# Designing a nanobody against a bacterial plasmid stabilization protein

Target sequence: MRLVITEKAEKDLAGLDRRTSQRIRDAFDVMITNVNMVDLKKLKGTRDRWRLRVGDYRVLLQIVGDEATVYALRVKHRKEAYK

Starting nanobody, numbered sequentially along the chain: EVQLQESGGGLVQAGGSLRLSCAASGSLLKGNMVGWYRQAPGKQREVVAVINSDGDRYYVDSVKGRFTISRDNAKNTVYLQMNSLKPEDTAVYYCNVLGRSGRPLGEWGKGTLVTVSS

Folding the sequences together gives this model.
């Protein structure tokens, strides 16, 4: 499994304090090691969108192909996150 | 030189408990995530628990609620408390540091054998 953090997601992370940003990046590394270790939920009504929960933050993901590549699209606080 | 040393394994009856220790030399644990892995005979080494530098804990479903990973920064040590052990937990247990992209960064140690009898 390969993770690509998009320019928008990198900008979202850069807008967070360093500790929070690092905790989210740690969760990405855990997810790449084993997806079953993280709080991951498929978004209903979508073909390939998932939500990763890290504390008060939500990461919008897209999984492409046979789960070979995962794109981190956005990082939002739960008050601002999509469904 | 930074190295990881596993200890605390042994033979235990099903339902029993063990506490594994992962001692590090140098600053290997500072700022890094540490994982416990296990390798059963004939199987690939698999991660079972991870703890980051902030103390966030992650587990695979098969050990969730039974195993607890923890760290003691003063002793530069990470522990795995293993409760309600089952025969399928039998394996050599290893610790290592997780890097970016989820790859172990350190050299693998000798591991510590856990054998759970039925």
């Amino acid at each position: 499994m390969r993770l690509v953090i998009t320019e928008k997601a990198e900008k979202d992370l850069a807008g967070l304090d360093r500790r929070t940003s690092q905790r989210i990046r740690d969760a990405f590394d855990v997810m790449i090691t084993n997806v079953n270790m993280v709080d991951l939920k498929k978004l209903k009504g979508t073909r390939d969108r998932w939500r990763l929960r890290v504390g008060d933050y939500r990461v919008l993901l897209q999984i492409v192909g046979d789960e070979a590549t995962v794109y981190a699209l956005r990082v939002k606080h739960r008050k601002e996150a999509y469904k | 030189e930074v190295q990881l040393q596993e200890s605390g394994g042994g033979l235990v009856q099903a339902g029993g408990s063990l506490r594994l220790s992962c001692a590090a030399s140098g600053s290997l644990l500072k700022g890094n995530m540490v994982g416990w892995y296990r390798q059963a005979p004939g199987k690939q080494r698999e991660v079972v628990a991870v703890i980051n530098s902030d103390g966030d804990r992650y587990y695979v479903d098969s050990v969730k609620g039974r195993f607890t990973i923890s760290r003691d920064n003063a002793k530069n040590t990470v522990y795995l408390q293993m409760n309600s052990l089952k025969p399928e937990d039998t394996a050599v247990y290893y610790c290592n540091v997780l890097g970016r992209s989820g790859r172990p960064l350190g050299e693998w140690g000798k591991g510590t054998l856990v054998t759970v009898s039925s």

All structures and outcomes here are computed rather than measured, so every verdict on binding is a prediction from a modelled interface.

## Trial 1

In the binder's CDR3, Arg100 grazes the target's Asp29, and Gly102 makes a backbone hydrogen bond to the target's Thr33. What do Arg100→Val and Gly102→Arg do together?

The predicted effect is negative, so the starting nanobody remains the best design so far. Val100 rests against Asp29, but Arg102 finds no lasting partner, and the backbone bonds from binder positions 101 and 102 disappear. The loop may have shifted.

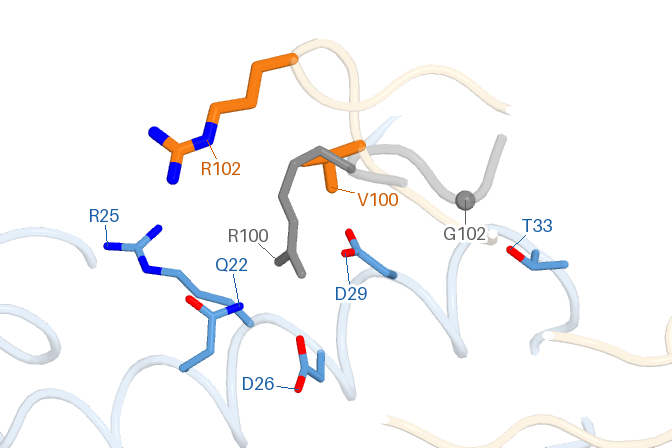
Arg100→Val and Gly102→Arg near target Asp29 and Thr33, with old side chains gray, new ones orange and target residues blue. Here and below, any dashes link polar atoms that lie close in one sampled model; the discussion ignores those that don't recur across predictions.

## Trial 2

The binder's Met33, in CDR1, lies against the target's helical Asp26, Asp29 and Val30. Its Tyr58, in CDR2, covers the target's Val30, Met37 and Val38. How do Met33→Phe and Tyr58→Ile fare?

The variant is a much poorer predicted binder and is dropped. It cannot be placed reliably on the target. Both positions stay hydrophobic, so shape may matter as much as greasiness.

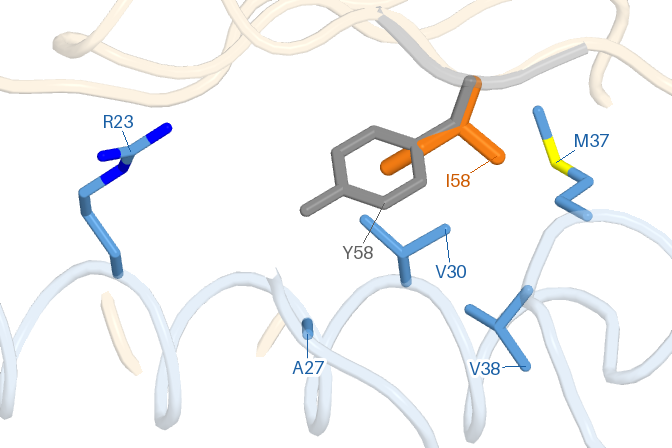
Tyr58→Ile near target Val30, Met37 and Val38, overlaid on the earlier design's pose.

## Trial 3

What if Tyr58→Val, on that same hydrophobic patch, accompanies Ser101→Trp, where the binder's backbone hydrogen-bonds to the target's Asp29?

The modelled interface deteriorates sharply, and neither replacement stays. No dependable pose emerges. Valine may cover too little of the patch, or tryptophan may crowd CDR3.

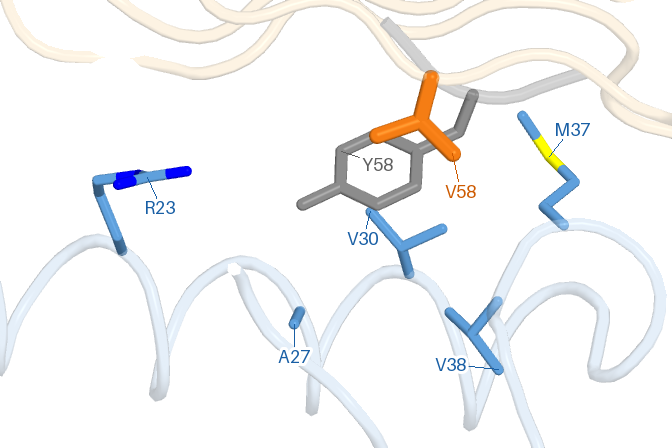
Tyr58→Val beside target Val30, Met37 and Val38.

## Trial 4

In CDR2, the binder's Asp54 forms a salt bridge with the target's Arg19, and Asp56 forms one with the target's Arg23. What follows from Asp54→Gly and Asp56→Arg, plus Ser101→Asp beside the target's Asp29?

This is a poorer predicted binder, and it is set aside. Gly54 loses touch with the target, Arg56 brings positive charge against Arg23, and Asp101 only skims Asp29 and Ile32. Trading attraction for repulsion is a plausible cause.

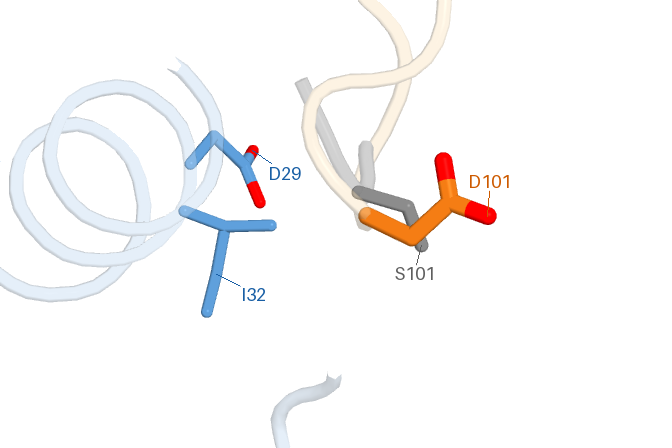
Ser101→Asp near target Asp29 and Ile32.

## Trial 5

Next to the patch-covering Tyr58, the binder's Tyr59 brushes the target's Asn36 and Met37, while Leu98 in CDR3 brushes the target's Thr33. Where do Tyr58→Ser, Tyr59→Met and Leu98→Phe lead?

The predicted effect is negative, and all are discarded. Ser58 reaches only Met37, and Met59 stays peripheral. Phe98 spreads over the target's Asp29, Val30 and Thr33, but the binder's Met33, Val47 and Gly102 lose contacts there. The new ring may simply displace its neighbours.

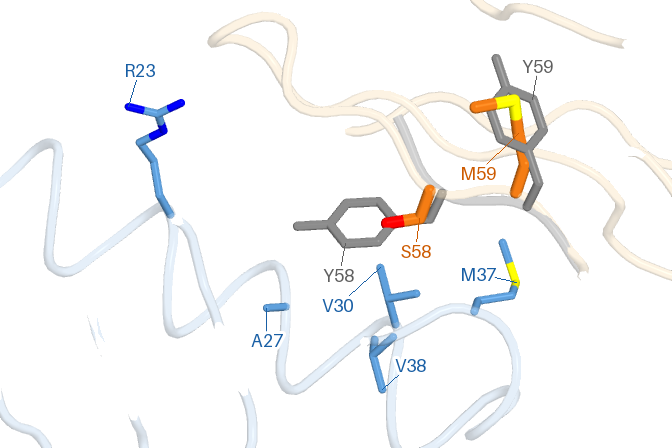
Tyr58→Ser and Tyr59→Met with target Val30, Met37 and Val38.

## Trial 6

What happens with Tyr58→Leu over the target's Val30, Met37 and Val38, along with Gly102→Tyr at the backbone bond to its Thr33?

The variant is rejected as a far poorer predicted binder, with no trustworthy placement. Leucine lacks tyrosine's flat face, and a ring at 102 may not fit where glycine did.

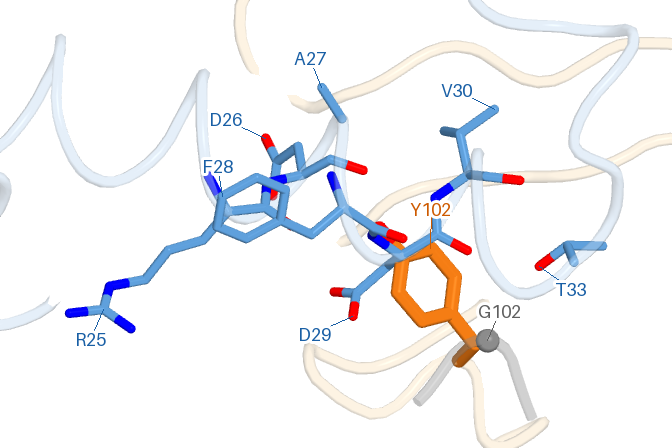
Gly102→Tyr near target Asp29 and Thr33, overlaid on the earlier design's pose.

## Trial 7

The binder's Tyr59 sits at the edge of the target's Asn36 and Met37, and Gly99 only just meets the target's Asp29. How does the design respond to Tyr59→His and Gly99→Leu?

The predicted effect is strongly negative, and the pair is dropped. The pose becomes uncertain, which such light contacts do not explain. Glycine may help CDR3 adopt its shape.

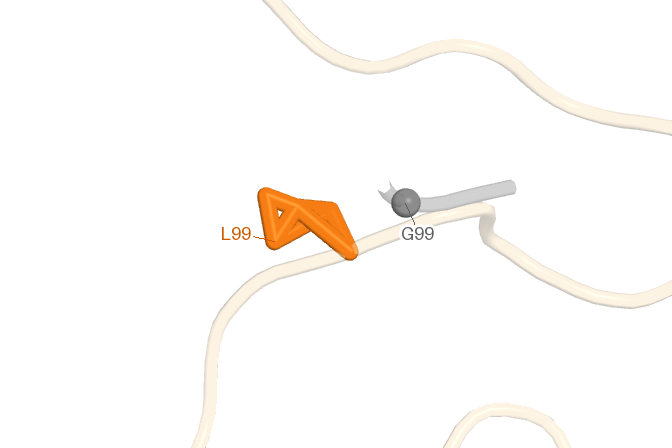
Gly99→Leu overlaid on the earlier design's pose, with no target residue close enough to draw.

## Trial 8

Suppose Gly99→Leu, near the target's Asp29, comes with Asp56→Gly, at the salt bridge to the target's Arg23. What then?

The modelled interface deteriorates badly, so neither is kept. No convincing pose is found. Leu99 is shared with the previous trial and is a suspect, though Gly56 also offers Arg23 no side chain.

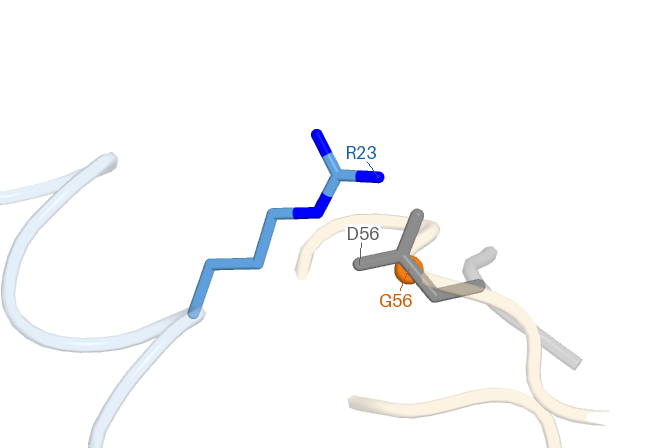
Asp56→Gly beside target Arg23.

## Trial 9

The binder's Met33 leans on the target's Asp26, Asp29 and Val30, and Tyr59 skirts its Asn36 and Met37. What comes of Met33→His and Tyr59→Gln?

A much poorer predicted binder results, and it is abandoned. Its position on the target is unresolved. A rigid, polar ring may follow the helix less well than flexible methionine.

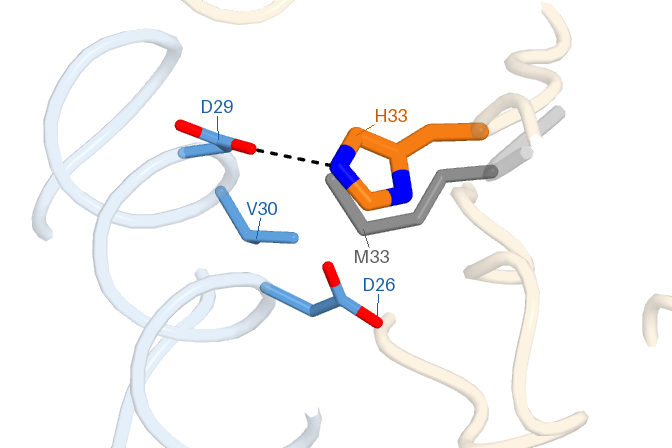
Met33→His against target Asp26, Asp29 and Val30.

## Trial 10

The binder's Asn52 hydrogen-bonds to the target's Asp26, Asp54 pairs with its Arg19, and Tyr58 covers its hydrophobic patch. How do Asn52→Ser, Asp54→Ser and Tyr58→Asp play out?

The predicted effect is heavily negative, and none is retained. The model offers no reliable pose. Putting a charge on a nonpolar surface is probably costly, and the serines shorten CDR2's polar reach.

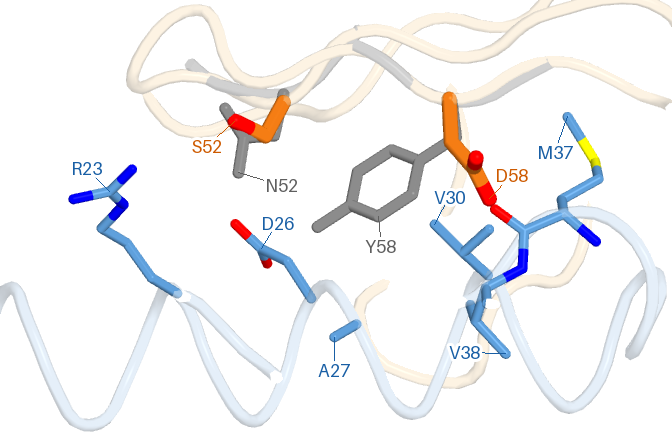
Tyr58→Asp and Asn52→Ser near target Asp26, Val30, Met37 and Val38, overlaid on the earlier design's pose.

## Trial 11

In CDR3, Leu98 lightly meets the target's Thr33, and Arg100 its Asp29. What is the effect of Leu98→Ser and Arg100→Ala?

The modelled interface deteriorates greatly, and both are discarded. No secure placement remains. The original contacts say little about why, but leucine may support the loop, and arginine's charge may suit the nearby target aspartates.

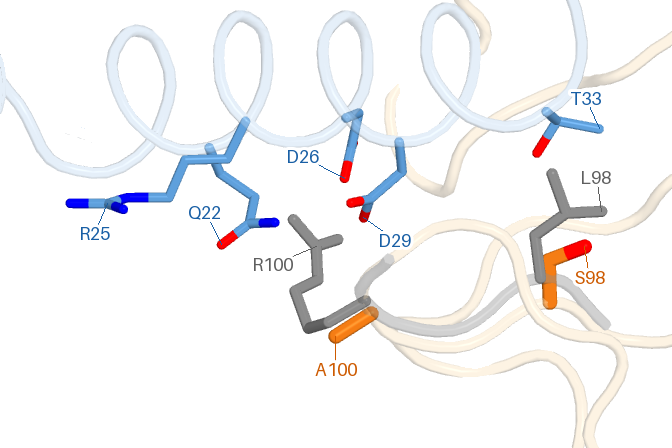
Arg100→Ala and Leu98→Ser near target Asp26, Asp29 and Thr33.

## Trial 12

The binder's Asp56 pairs with the target's Arg23, and Gly102 bonds through its backbone to the target's Thr33. What about Asp56→Ser with Gly102→Pro?

This variant is a far poorer predicted binder and goes no further. Its pose is unreliable. Serine cannot form the salt bridge, and proline may lock CDR3 into an unsuitable bend.

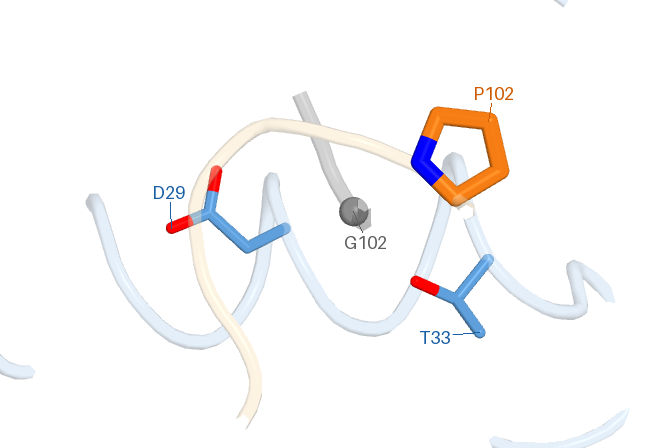
Gly102→Pro near target Asp29 and Thr33.

## Trial 13

The binder's Asn32, in CDR1, has no lasting target contact, while Ser101 makes its backbone bond to the target's Asp29. What do Asn32→Leu and Ser101→Phe bring?

The modelled interface improves, and this becomes the best design so far. Phe101 keeps the backbone bond and reaches the target's Leu3, on a strand, although Gly102's bond to the target's Thr33 is lost. The added hydrophobic contact is the likely gain. Leu32 stays off the target, but an indirect contribution cannot be excluded.

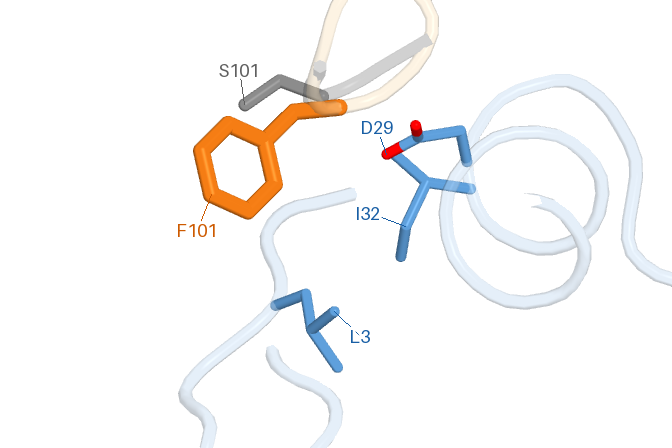
Ser101→Phe with target Leu3, Asp29 and Ile32.

## Trial 14

Phe101 now meets the target's Leu3, Gly102 grazes its Asp29 and Thr33, and the binder's Met33 still lines the helix. How do Met33→Asn, Phe101→Val and Gly102→Ser compare?

The predicted effect is strongly negative, so the trial 13 design stands. Asn33 hydrogen-bonds to the target's Asp26, but binder Asn52 loses its bond there, and Asp54 loses its bridge to target Arg19. Val101 falls short of Leu3, and Ser102 only brushes target Ile32. The new bond apparently cannot repay these losses.

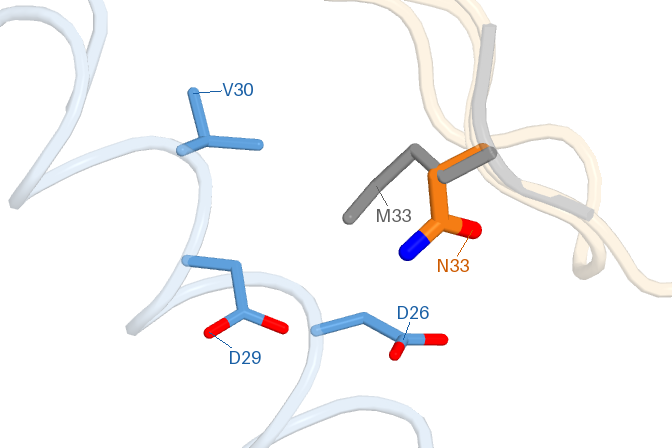
Met33→Asn beside target Asp26, Asp29 and Val30.

## Trial 15

In the best design so far, Arg100 forms a salt bridge with the target's Asp29 while lying near its like-charged Arg25. Gly99 skims Asp29. What do Gly99→Leu and Arg100→Tyr do here?

They give a poorer predicted binder and are dropped. Both new residues merely graze Asp29, and the binder's Met33 slips off the target's Val30. Losing the salt bridge may outweigh both the relief from repulsion and the contacts that Leu98 and Gly102 gain with the target's Thr33.

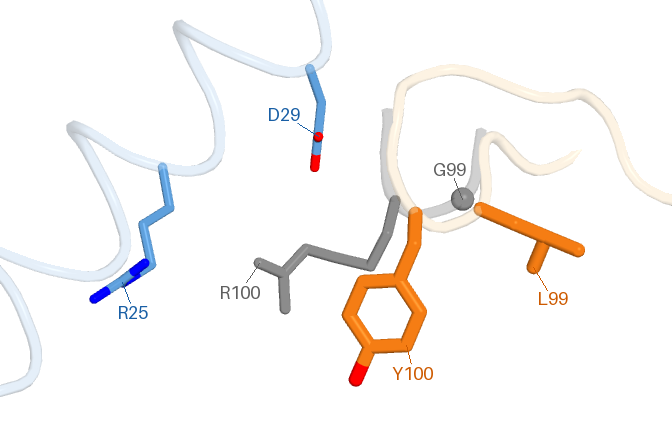
Arg100→Tyr and Gly99→Leu near target Arg25 and Asp29.

## Trial 16

In CDR2, Asn52 hydrogen-bonds to the target's Asp26, and Asp56 makes a salt bridge with its Arg23. What results from Asn52→Thr and Asp56→Ile?

The variant is a better predicted binder and takes over as the best design so far. Thr52 rests on Asp26 without the hydrogen bond, and Ile56 lightly touches Arg23. Binder Leu98 settles on target Thr33, while binder Met33 leaves target Val30.

These contacts do not readily explain the gain. Both new side chains are β-branched and may steady CDR2, and Asp54 now pairs with Arg23, perhaps making Asp56's charge dispensable.

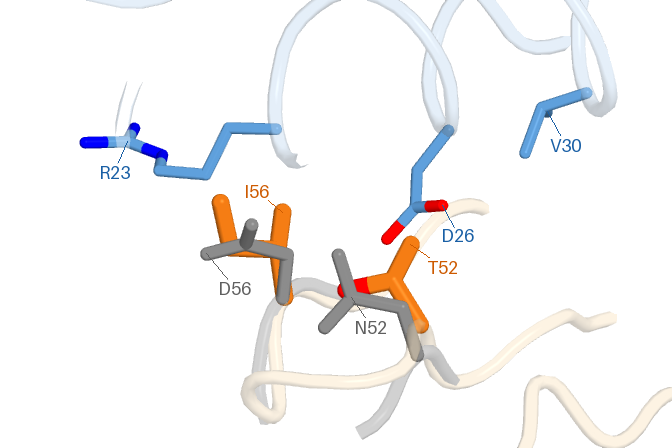
Asn52→Thr and Asp56→Ile with target Arg23, Asp26 and Val30.

## Trial 17

The binder's Asp54 pairs with the target's Arg23 but also sits near its negative Asp26, and Leu98 lies against its Thr33. What do Asp54→Glu and Leu98→Ile achieve?

The predicted effect is neutral, so the trial 16 design stays. Glu54 only brushes the target's Arg19, and Ile98 loosens on Thr33. Meanwhile, binder Met33 regains target Asp29 and Val30, and framework Val47 reaches target Asn34. Gains and losses seem to cancel.

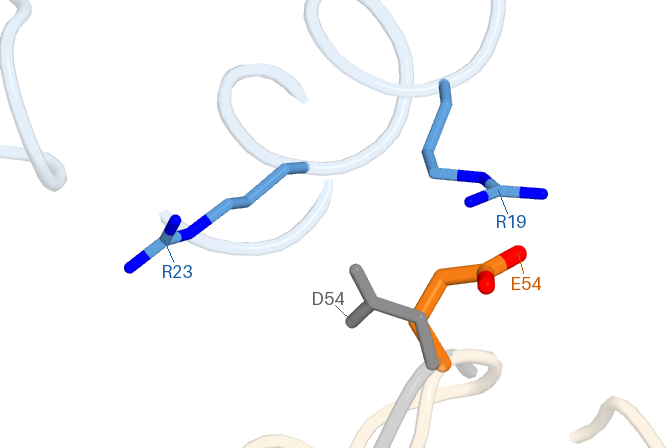
Asp54→Glu near target Arg19 and Arg23.

## Trial 18

Take Asp54→Glu and Leu98→Ile again, by the target's Arg23 and Thr33, and add Pro104→Leu, at a CDR3 position with no lasting target contact. What happens?

The modelled interface improves, and all three replacements are kept. Glu54 now forms a salt bridge with the target's Arg19, and the Met33 and Val47 gains recur. Only Pro104→Leu separates this variant from the previous one, so it makes the difference in this setting. Leu104 stays clear of the target and may act by changing CDR3's shape.

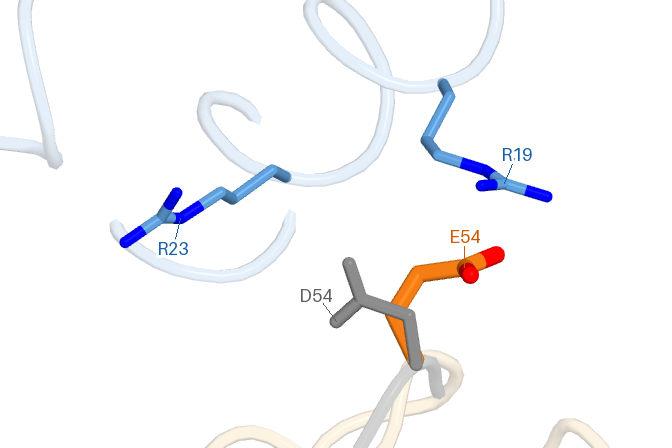
Asp54→Glu with target Arg19 and Arg23.

## What this target wants

The trial 18 design is the overall best, a far better predicted binder than the start, with a confidently modelled interface. It carries Asn32→Leu, Asn52→Thr, Asp54→Glu, Asp56→Ile, Leu98→Ile, Ser101→Phe and Pro104→Leu.

Final sequence: EVQLQESGGGLVQAGGSLRLSCAASGSLLKGLMVGWYRQAPGKQREVVAVITSEGIRYYVDSVKGRFTISRDNAKNTVYLQMNSLKPEDTAVYYCNVIGRFGRLLGEWGKGTLVTVSS

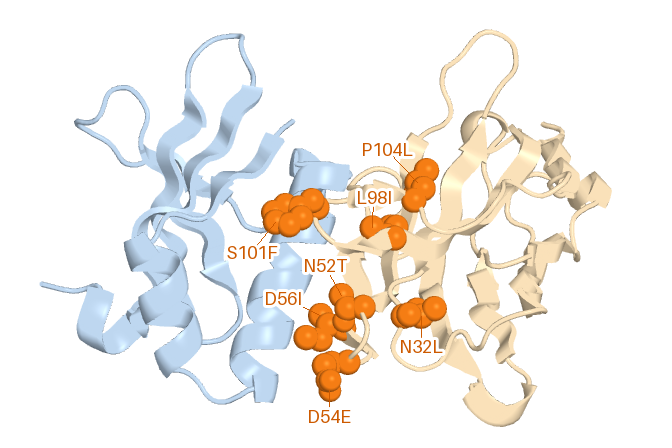
The final complex, with the target pale blue, the binder pale orange and side chains that differ from the start as orange spheres.

The predictions favor hydrophobic cover for the target's Val30, Met37 and Val38, supplied by the binder's Tyr58 with help from Val47, Val50 and Val60. They favor flexible Met33 along the target helix, and Phe101 against the target's Leu3 and Ile32, with its backbone bonded to Asp29.

Around that core, they favor an acid at binder position 54 for the target's Arg19, and Arg100 for its Asp26 and Asp29. The binder's Thr52 and hydrogen-bonding Ser53 also meet Asp26, while nonpolar Ile56 lies along the target's Arg23.

They disfavor positive charge facing Arg23, leucine in place of the binder's Gly99, and replacements of its Met33, Tyr58, Arg100 or Gly102. Those changes always came in combinations, so the warnings are inferences about individual positions.